Substitutions in a minibinder against an Rrf2 family regulator

The target is an Rrf2 family transcriptional regulator from a Flavobacteriales bacterium.

Target sequence: MFSKTCEYAFRATVVVATASAKGGRLTLGDIAEQTAAPTAFTAKVLQDLVRAGILTSRRGPNGGFDLPPKVARTVNLRMIMEAIGDVDMDTACVMGLKECRASEPCPLHHEFIQMKNELARVLDNTYVHGLVDALNNGTTHLKR

Starting binder: DEYEEEYKFLLKEIAKKLLKRLEKYKFKSKATKEIIRKLRRFAKSDDPDSDDIQKVLARIMRN

The predicted pose of the binder on its target:
């Protein structure tokens, strides 16, 4: 289902968003270390996410990447998948970007279309802010 | 270690939400019934393998 690049993009987005919820910004090196990924690969994925408007990048000594909490309320898993260009014909069908192929019909095809459609709805309705909020519930009790 | 839990949490949320949506359907094929059984197993597991969850999701996409 998810390519290695897509899987990494989900992880990187959550890592950055978690830091942003605390008012922080992460460098490329911070993200690569936290996600256990090579710096060059991390840089490519982060550039795609910035180009799509999911992450914000700042240059300079205090620079880095962040995901404004306002944006985290509108970014879902489908948007991340699209930003990294990991959308093929089957994925495009699941995401509702294109009609599902039924040119080779069999009795079971409709059931898989139903499963694919429901998976697309899960991806469309799973937002970054909700994941961060659930994870931060254990740490927000430390605030004073 | 903490970001491994975050990724596992993401995959479990996807699987649980999908299972809930799929249970309203009456799937008849052996293939789709097997997928439902696997999703239920993930929902019951204390610490399901993230690779196993992704394999089930990939099977849905491929078929």
């Amino acid at each position: 289902m998810f390519s290695k690049t897509c899987e990494y993009a989900f992880r990187a987005t959550v890592v950055v968003a978690t830091a942003s919820a605390k008012g922080g910004r992460l460098t490329l090196g911070d993200i690569a270390e936290q996600t256990a990924a090579p710096t060059a690969f991390t840089a490519k994925v982060l550039q795609d996410l910035v180009r799509a408007g999911i992450l914000t990048s700042r240059r300079g000594p205090n620079g880095g990447f962040d995901l404004p909490p306002k944006v985290a309320r509108t970014v879902n898993l489908r948007m991340i998948m699209e930003a990294i260009g990991d959308v093929d014909m089957d994925t495009a069908c699941v995401m509702g970007l294109k009609e599902c192929r039924a040119s080779e019909p069999c009795p079971l095809h409709h059931e898989f279309i139903q499963m694919k459609n429901e998976l697309a709805r899960v991806l469309d309705n799973t937002y970054v802010h909700g994941l961060v909020d659930a994870l931060n519930n254990g740490t927000t009790h430390l605030k004073r | 270690d903490e970001y491994e839990e975050e990724y596992k949490f993401l995959l479990k949320e996807i699987a649980k939400k999908l299972l809930k949506r799929l249970e309203k359907y009456k799937f008849k094929s052996k293939a789709t019934k097997e997928i439902i059984r696997k999703l239920r197993r993930f929902a019951k597991s204390d610490d399901p393998d993230s690779d196993d969850i992704q394999k089930v999701l990939a099977r849905i996409m491929r078929n």

All structures and binding outcomes here are computed predictions, not measurements.

1. Problem: The starting binder is the first reference. Its helix 3 Ala58 rests on target Met1 and its helix 2 Ala31 on target Phe112, while Glu6 and Lys26 only graze the target. With E6A/K26L/A31S/A58N, is predicted binding tightened or loosened? Solution: Seemingly neither, so the reference stays. Asn58 hydrogen-bonds to the target's Phe2 backbone, Ala6 meets target Leu135 and Ser31 keeps its predecessor's contact, all without net benefit.

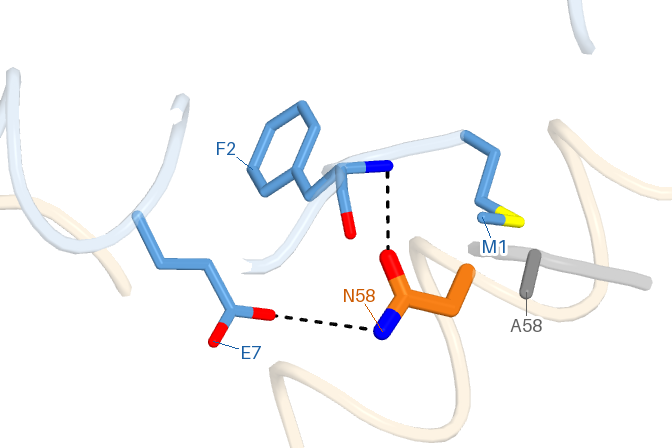
A58N near target Met1, Phe2 and Glu7, with the old side chain gray, the new one orange and target residues blue. Throughout, dashed lines are the polar contacts of just the one model drawn; the description keeps to bonds found in a majority of the models.

2. Problem: Binder Glu6 brushes target Leu135, and Lys17 lies against target Val122. In the first loop, Phe27 covers target Glu111 and Met115, and the Lys28 backbone bonds to that glutamate. Is predicted binding better after E6K/K17L/F27I/K28Y, or not? Solution: It is far worse. Lys6 gains a contact, and Leu17 and Tyr28 keep theirs, but Ile27 hardly reaches the target. Helix 1 also loses target Phe2 and Leu77. Losing the broad ring at 27 may contribute.

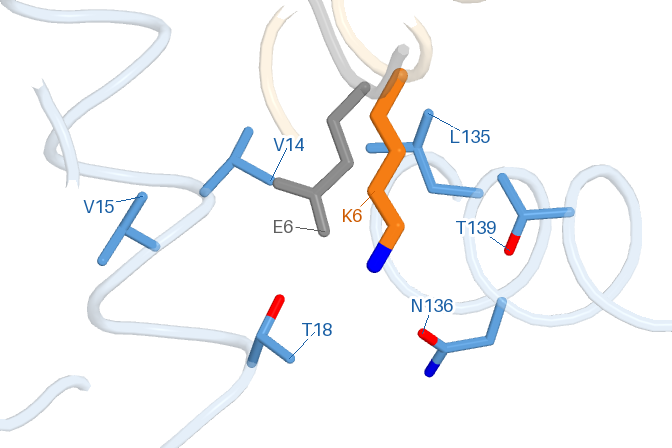
E6K near target Val14, Val15 and Leu135.

3. Problem: Binder Leu22 sits on target Met115 and Glu118, Tyr25 hydrogen-bonds to that glutamate, Phe27 also covers the methionine, and Arg59 skims target Phe112. Suppose L22K/Y25R/F27L/R59M is introduced. What happens to predicted binding? Solution: It decreases sharply. Leu27 retains its contacts and Met59 stays marginal, but Lys22 and Arg25 find no stable partner. Despite the nearby acid, flexible cations seem poor replacements for nonpolar packing here.

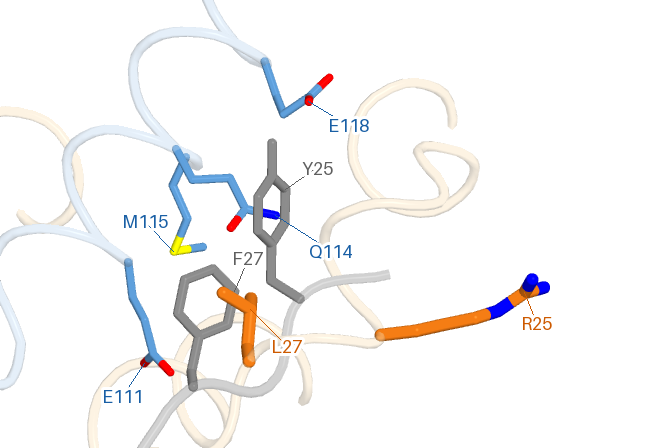
F27L and Y25R near target Glu111, Gln114, Met115 and Glu118.

4. Problem: Early in binder helix 1, Glu2 has no lasting contact and Tyr7 leans on target Glu7. Is E2Y/Y7F deleterious to predicted binding? Solution: No, it is advantageous, and this mutant becomes the reference. Tyr2 reaches target Lys143, while Phe7 adds target Phe2 to its contacts. Either ring could help by burying more nonpolar surface.

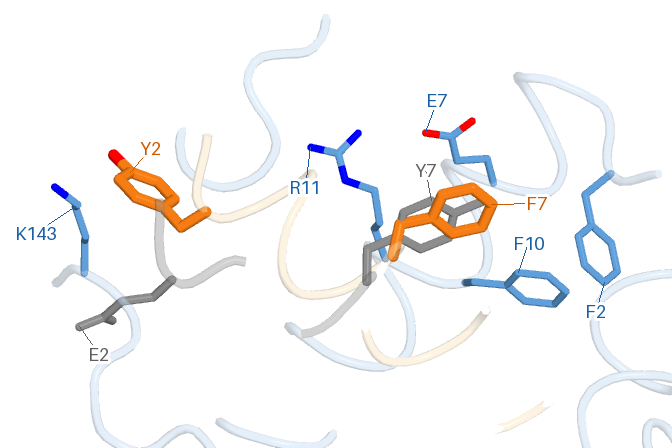
Y7F and E2Y with target Phe2, Glu7 and Lys143.

5. Problem: Binder Phe7 touches target Phe2 and Glu7, and helix 3 Ile60 touches target Met115 and Lys116. Is predicted binding worse or better with F7A/I60M? Solution: Worse. Ala7 scarcely reaches the target, Met60 keeps only the methionine, and binder Tyr3 lets go of target Gln34. Removing the ring probably leaves a gap, though the change at 60 may also count.

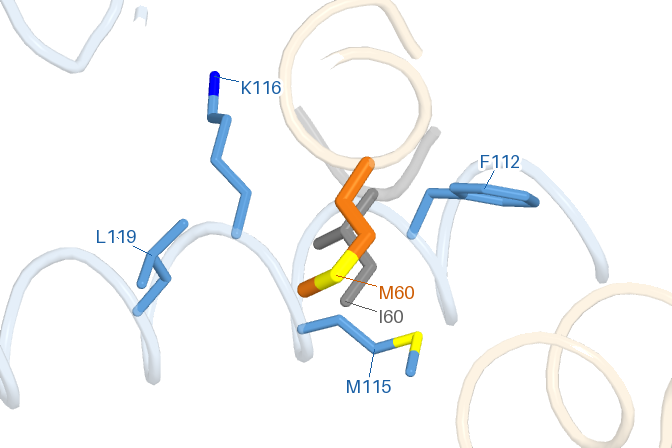
I60M near target Phe112, Met115 and Lys116.

6. Problem: In binder helix 2, Ala31 touches target Phe112, while Thr32 hydrogen-bonds to target Glu111 and lies against Phe112 and Met115. With A31L/T32A, is predicted binding tightened or loosened? Solution: Apparently neither, and the reference is unchanged. Leu31 still meets the target's ring, while Ala32 gives up the hydrogen bond and most packing. Either the threonine is dispensable or the larger leucine compensates.

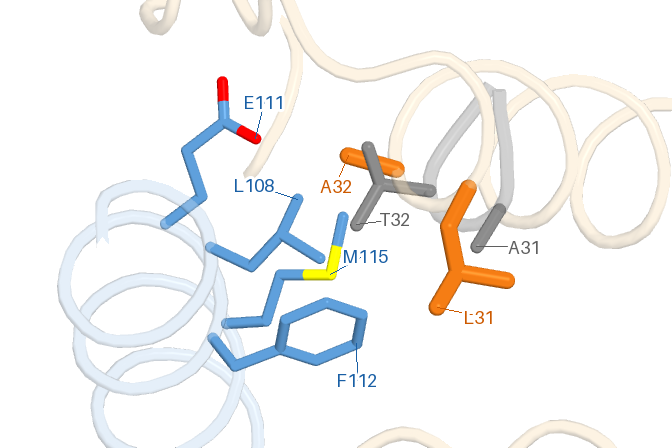
T32A and A31L near target Leu108, Glu111, Phe112 and Met115.

7. Problem: Binder Leu18 and Met61 both touch target Leu119, Arg21 forms a salt bridge with target Glu118, and Ile35 contacts target Phe112 and Met115. Is predicted binding better after L18A/R21F/I35L/M61K, or not? Solution: It is much worse, and no reliable bound arrangement emerges, so new contacts cannot be read. Shrinking a central leucine, removing a salt bridge and placing a charge on a nonpolar patch are all plausible causes.

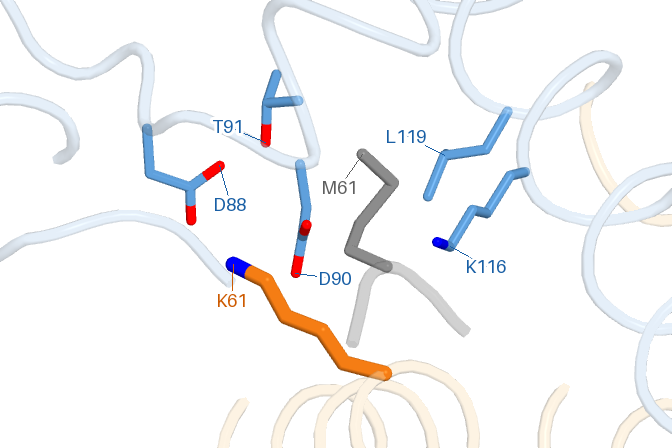
M61K, laid onto the reference pose, near target Thr91, Lys116 and Leu119.

8. Problem: Binder Tyr2 touches target Lys143, Phe27 and Ile35 share target Met115, and Arg62 brushes target Asp90 and Lys116. If Y2D/F27L/I35M/R62V is introduced, what happens to predicted binding? Solution: It decreases. Asp2 has no steady partner and Val62 remains peripheral. Leu27 and Met35 keep the old contacts, but binder Ile36 slips off target Met115. The missing tyrosine or an altered fit around that methionine could be responsible.

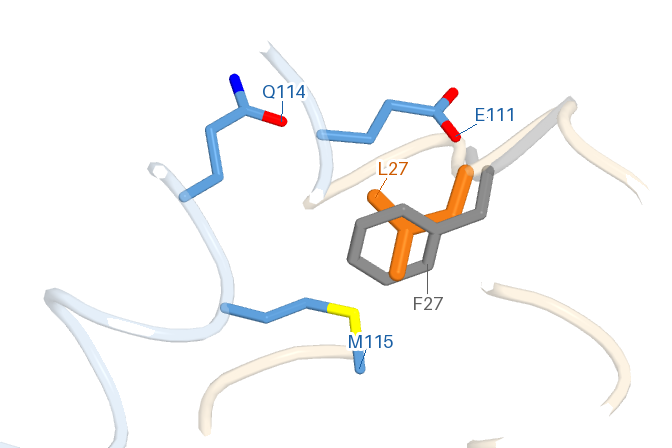
F27L beside target Glu111, Gln114 and Met115.

9. Problem: Binder Leu18 and Met61 meet at target Leu119, Tyr25 hydrogen-bonds to target Glu118, and helix 3 Gln54 bonds to the target's Phe2 backbone. Is L18Y/Y25N/Q54V/M61Q deleterious to predicted binding? Solution: Yes, severely, and the binder cannot be placed with confidence. Tyrosine may crowd position 18, and glutamine may be too polar for 61. Both positions also changed in mutant 7, which suggests they matter without isolating either.

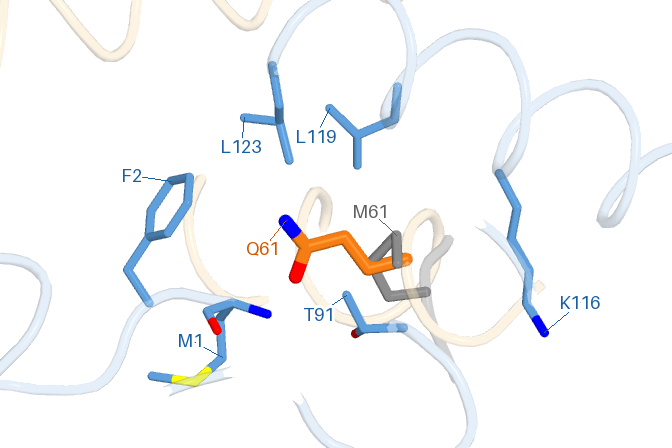
M61Q, superimposed on the reference pose, near target Met1, Thr91 and Leu119.

10. Problem: Binder Tyr2 contacts target Lys143, Ala31 target Phe112, Ala58 target Met1, and Ile60 target Met115 and Lys116. Is predicted binding worse or better with Y2H/A31E/A58P/I60L? Solution: Far worse. His2 is disengaged, Glu31 shifts to target Leu108, Pro58 only grazes target Met1, and Leu60 loses the lysine. Helix 1 also parts from target Phe2 and Leu77. Proline lacks a backbone NH and may distort helix 3.

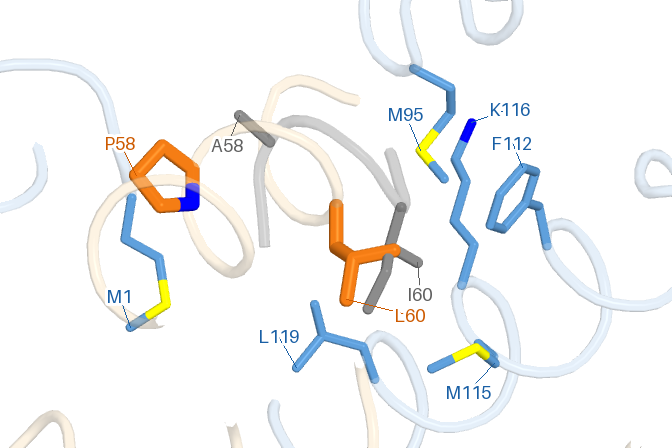
I60L and A58P near target Met1, Met115 and Lys116.

11. Problem: In binder helix 1, Glu4 is unpaired, Glu6 skims target Val14, and Leu10 contacts target Phe10, Leu77 and Leu131. Binder Ala31 touches target Phe112. With E4D/E6V/L10I/A31L, is predicted binding tightened or loosened? Solution: Tightened, by the look of it, making this the reference. Asp4 forms a salt bridge with target Arg11, and Val6 settles on target Val14. Ile10 keeps target Phe10 and Leu131, and Leu31 reaches target Leu108. Better matching of charge and nonpolar surface may explain the gain.

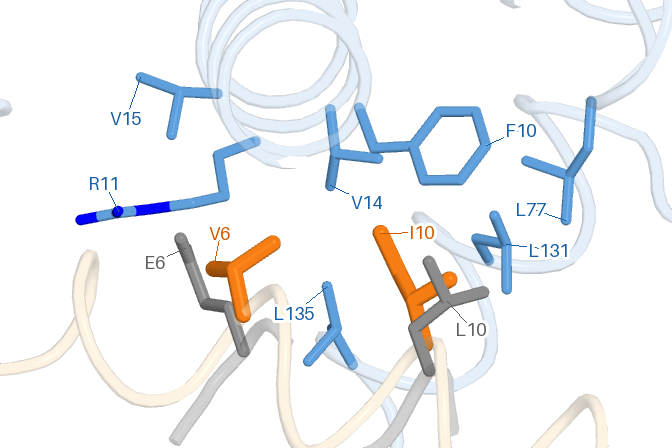
L10I and E6V near target Phe10, Val14, Leu77 and Leu131.

12. Problem: Binder Lys24 forms a salt bridge with target Glu118, and the backbone of loop residue Ser29 bonds to target Glu111. Is predicted binding better after K24N/S29K, or not? Solution: It is about the same, so neither substitution is kept. Asn24 loses the bridge, while Lys29 preserves the backbone bond and lies against target Leu108 and Glu111. The bridge may be worth little, or the added packing may offset it.

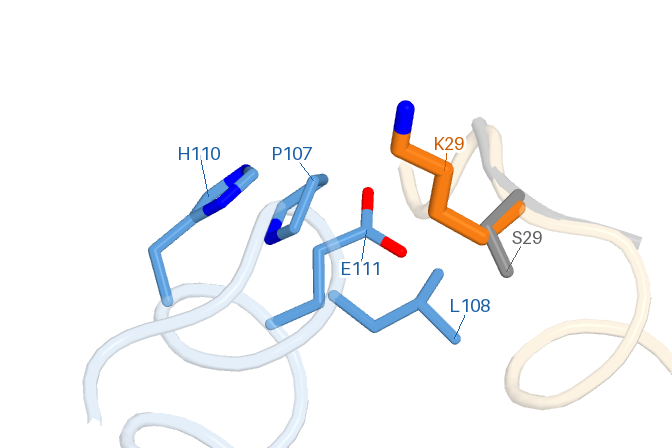
S29K near target Leu108 and Glu111.

13. Problem: Binder Tyr3 spans target Arg11, Val15, Gln34 and Thr35, and Ile35 rests on target Phe112 and Met115. What happens to predicted binding if Y3D/I35K is introduced? Solution: It decreases. Asp3 pairs with target Arg11, but binder Asp4 loses that same partner, so one bridge merely replaces another. Lys35 loses target Phe112, and its charge probably suits this nonpolar patch poorly.

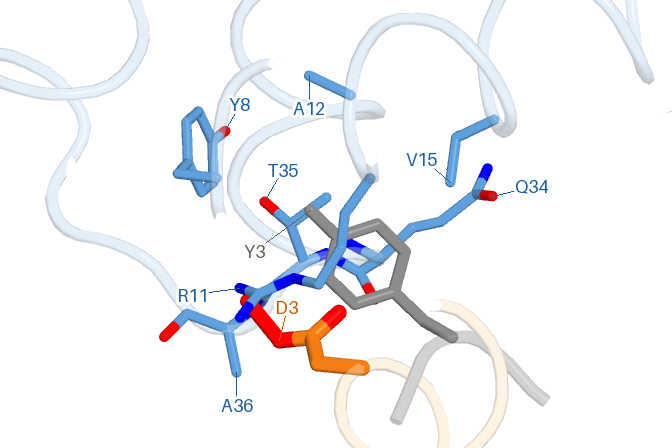
Y3D near target Arg11, Thr35 and Ala36.

14. Problem: Binder Asp1 has no steady partner, Tyr3 spans the same four target residues, Phe9 covers target Leu131, Ala134 and Leu135, and Thr32 bonds to target Glu111. Is D1S/Y3G/F9V/T32A deleterious to predicted binding? Solution: No, it is advantageous, and the mutant becomes the reference. Gly3 makes a backbone-to-backbone hydrogen bond with target Gln34, and binder Tyr2 now rests on target Val15 and Gln34. Val9 keeps target Ala134 and Leu135, while Ser1 and Ala32 make only glancing contact. Less bulk may let helix 1 sit closer.

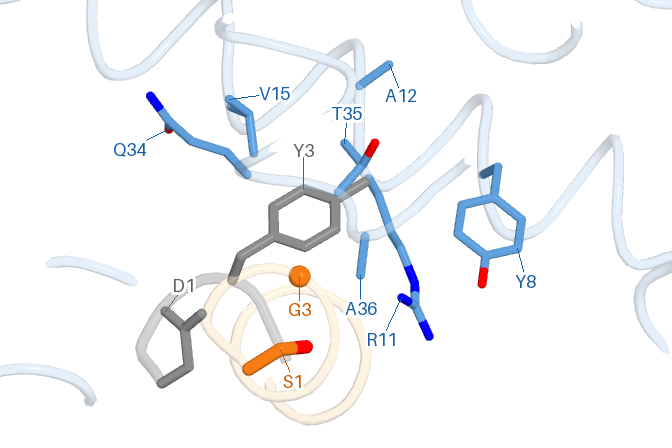
Y3G and D1S near target Val15, Gln34 and Ala36.

15. Problem: Binder Phe7 lies on target Glu7 and Arg11, and loop residue Asp46 brushes target Leu142. Binder Gln54 bonds to the target's Phe2 backbone, and Ala58 touches target Met1. Is predicted binding worse or better with F7Q/D46E/Q54P/A58L? Solution: Much worse. Gln7 hydrogen-bonds to target Arg11, but binder Asp4 loses its bridge there. Pro54 forfeits the backbone bond, and Glu46 and Leu58 hold no contact. The lost ring and another proline in helix 3 are likely liabilities.

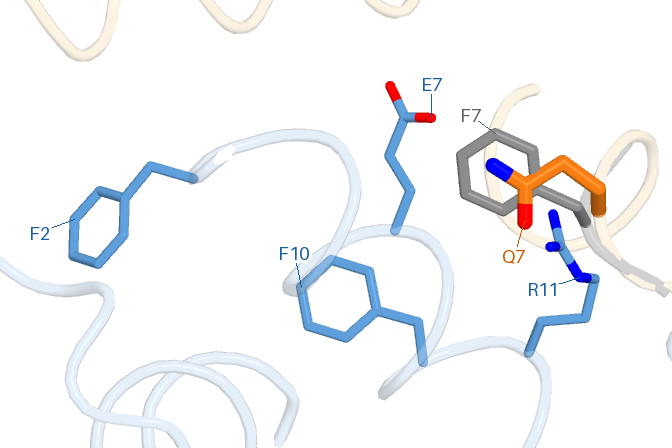
F7Q near target Glu7 and Arg11.

16. Problem: Binder Gly3 bonds to the target's Gln34 backbone, and Lys24 pairs with target Glu118. With G3A/K24I, is predicted binding tightened or loosened? Solution: Seemingly neither, and the reference stands. Ala3 instead bonds through its backbone to target Arg11 and touches target Thr35, while Ile24 has no partner. Position 3 evidently accepts a methyl group, and the bridge at 24 again looks dispensable.

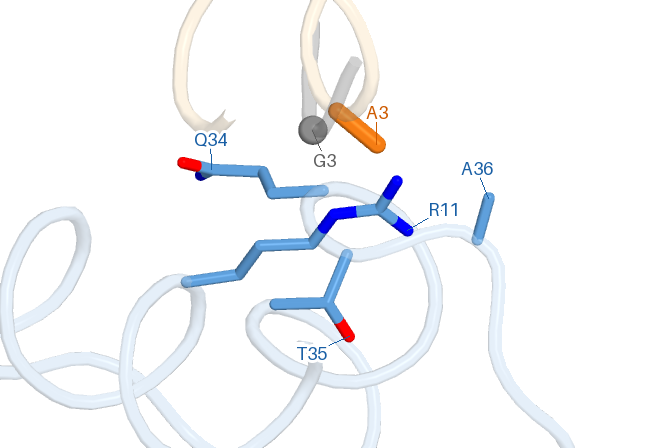
G3A near target Arg11, Gln34 and Thr35.

17. Problem: Binder Leu22 and Lys24 both contact target Glu118, Leu31 lies on target Leu108 and Phe112, and Gln54 bonds to the target's Phe2 backbone. Is predicted binding better after L22M/K24Y/L31F/Q54N, or not? Solution: It is worse. Phe31 keeps both partners, but Met22 holds only target Met115, Tyr24 is disengaged, and Asn54 loses the hydrogen bond. Asparagine, one carbon shorter than glutamine, may fall short of the target backbone.

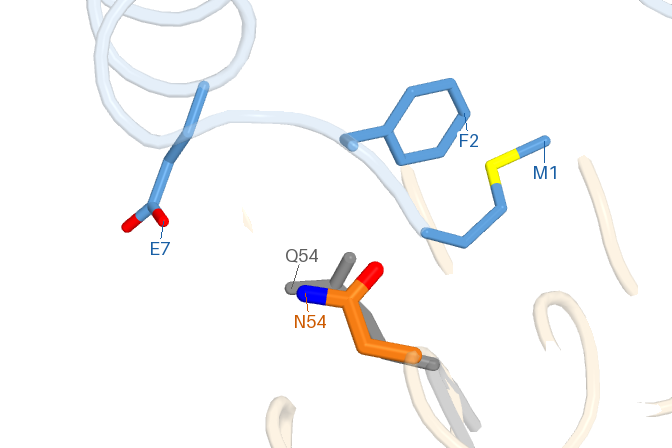
Q54N near target Met1 and Phe2.

18. Problem: Binder Tyr25 hydrogen-bonds to target Glu118 and Ser29 to target Glu111. Binder Ala32 grazes target Met115, and Ile35 contacts that methionine and target Phe112. Suppose Y25W/S29R/A32L/I35L is introduced. What happens to predicted binding? Solution: It decreases. Trp25 preserves the old contacts and Leu32 adds packing, but Arg29 loses the side-chain hydrogen bond and Leu35 nearly leaves the target. Added bulk at 32 may displace its helical neighbor at 35.

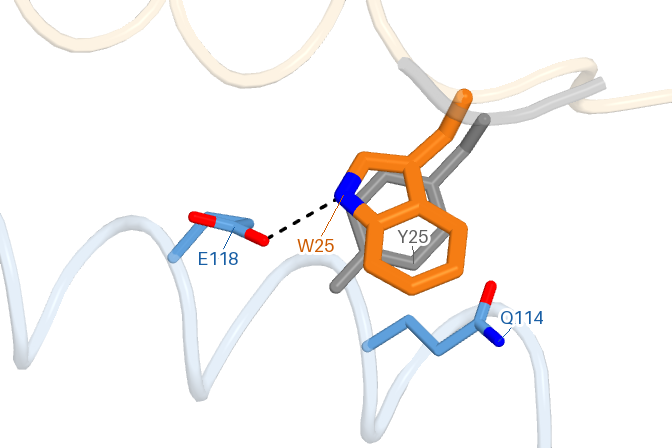
Y25W beside target Gln114 and Glu118.

The best design is mutant 14, which also carries the substitutions of mutants 4 and 11. It is predicted to bind far better than the starting binder, with a confidently modelled interface.

Final binder: SYGDEVFKVILKEIAKKLLKRLEKYKFKSKLAKEIIRKLRRFAKSDDPDSDDIQKVLARIMRN

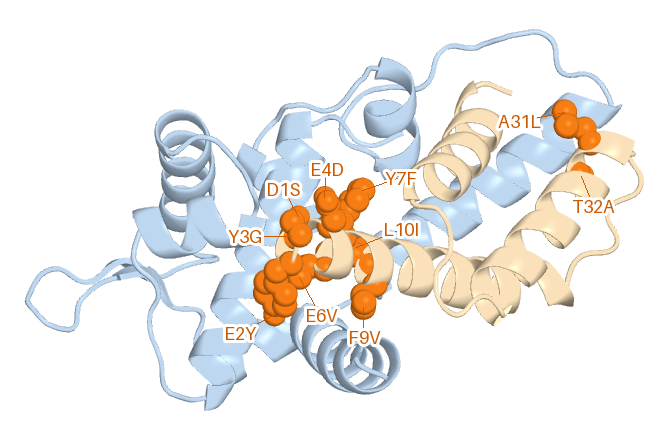
The final complex, with the target pale blue, the binder pale orange and side chains that differ from the start as orange spheres.

The predictions favor a largely nonpolar interface, although no substitution was tested alone. Binder Leu18, Leu22, Phe27, Ile35, Ile60 and Met61 cover the target helix bearing Phe112, Met115 and Leu119. Every mutant altering one of them fared worse, even when the replacements at these positions were conservative. At the edge, the predictions favor Tyr25 and Arg21 against target Glu118, and loop backbone bonds to target Glu111.

Early in helix 1, where most retained substitutions lie, they favor rings at 2 and 7, glycine or alanine at 3, and Asp4 facing target Arg11. Compact branched side chains at 6, 9 and 10 suit the patch formed by target Phe10, Val14, Leu131 and Leu135. In helix 3, Gln54 has the reach to bond to the target's Phe2 backbone. Positions 24 and 31 appear more tolerant.

The predictions argue against charges at 22, 35 or 61, prolines in helix 3, and trading the ring at 7 for a small or polar side chain.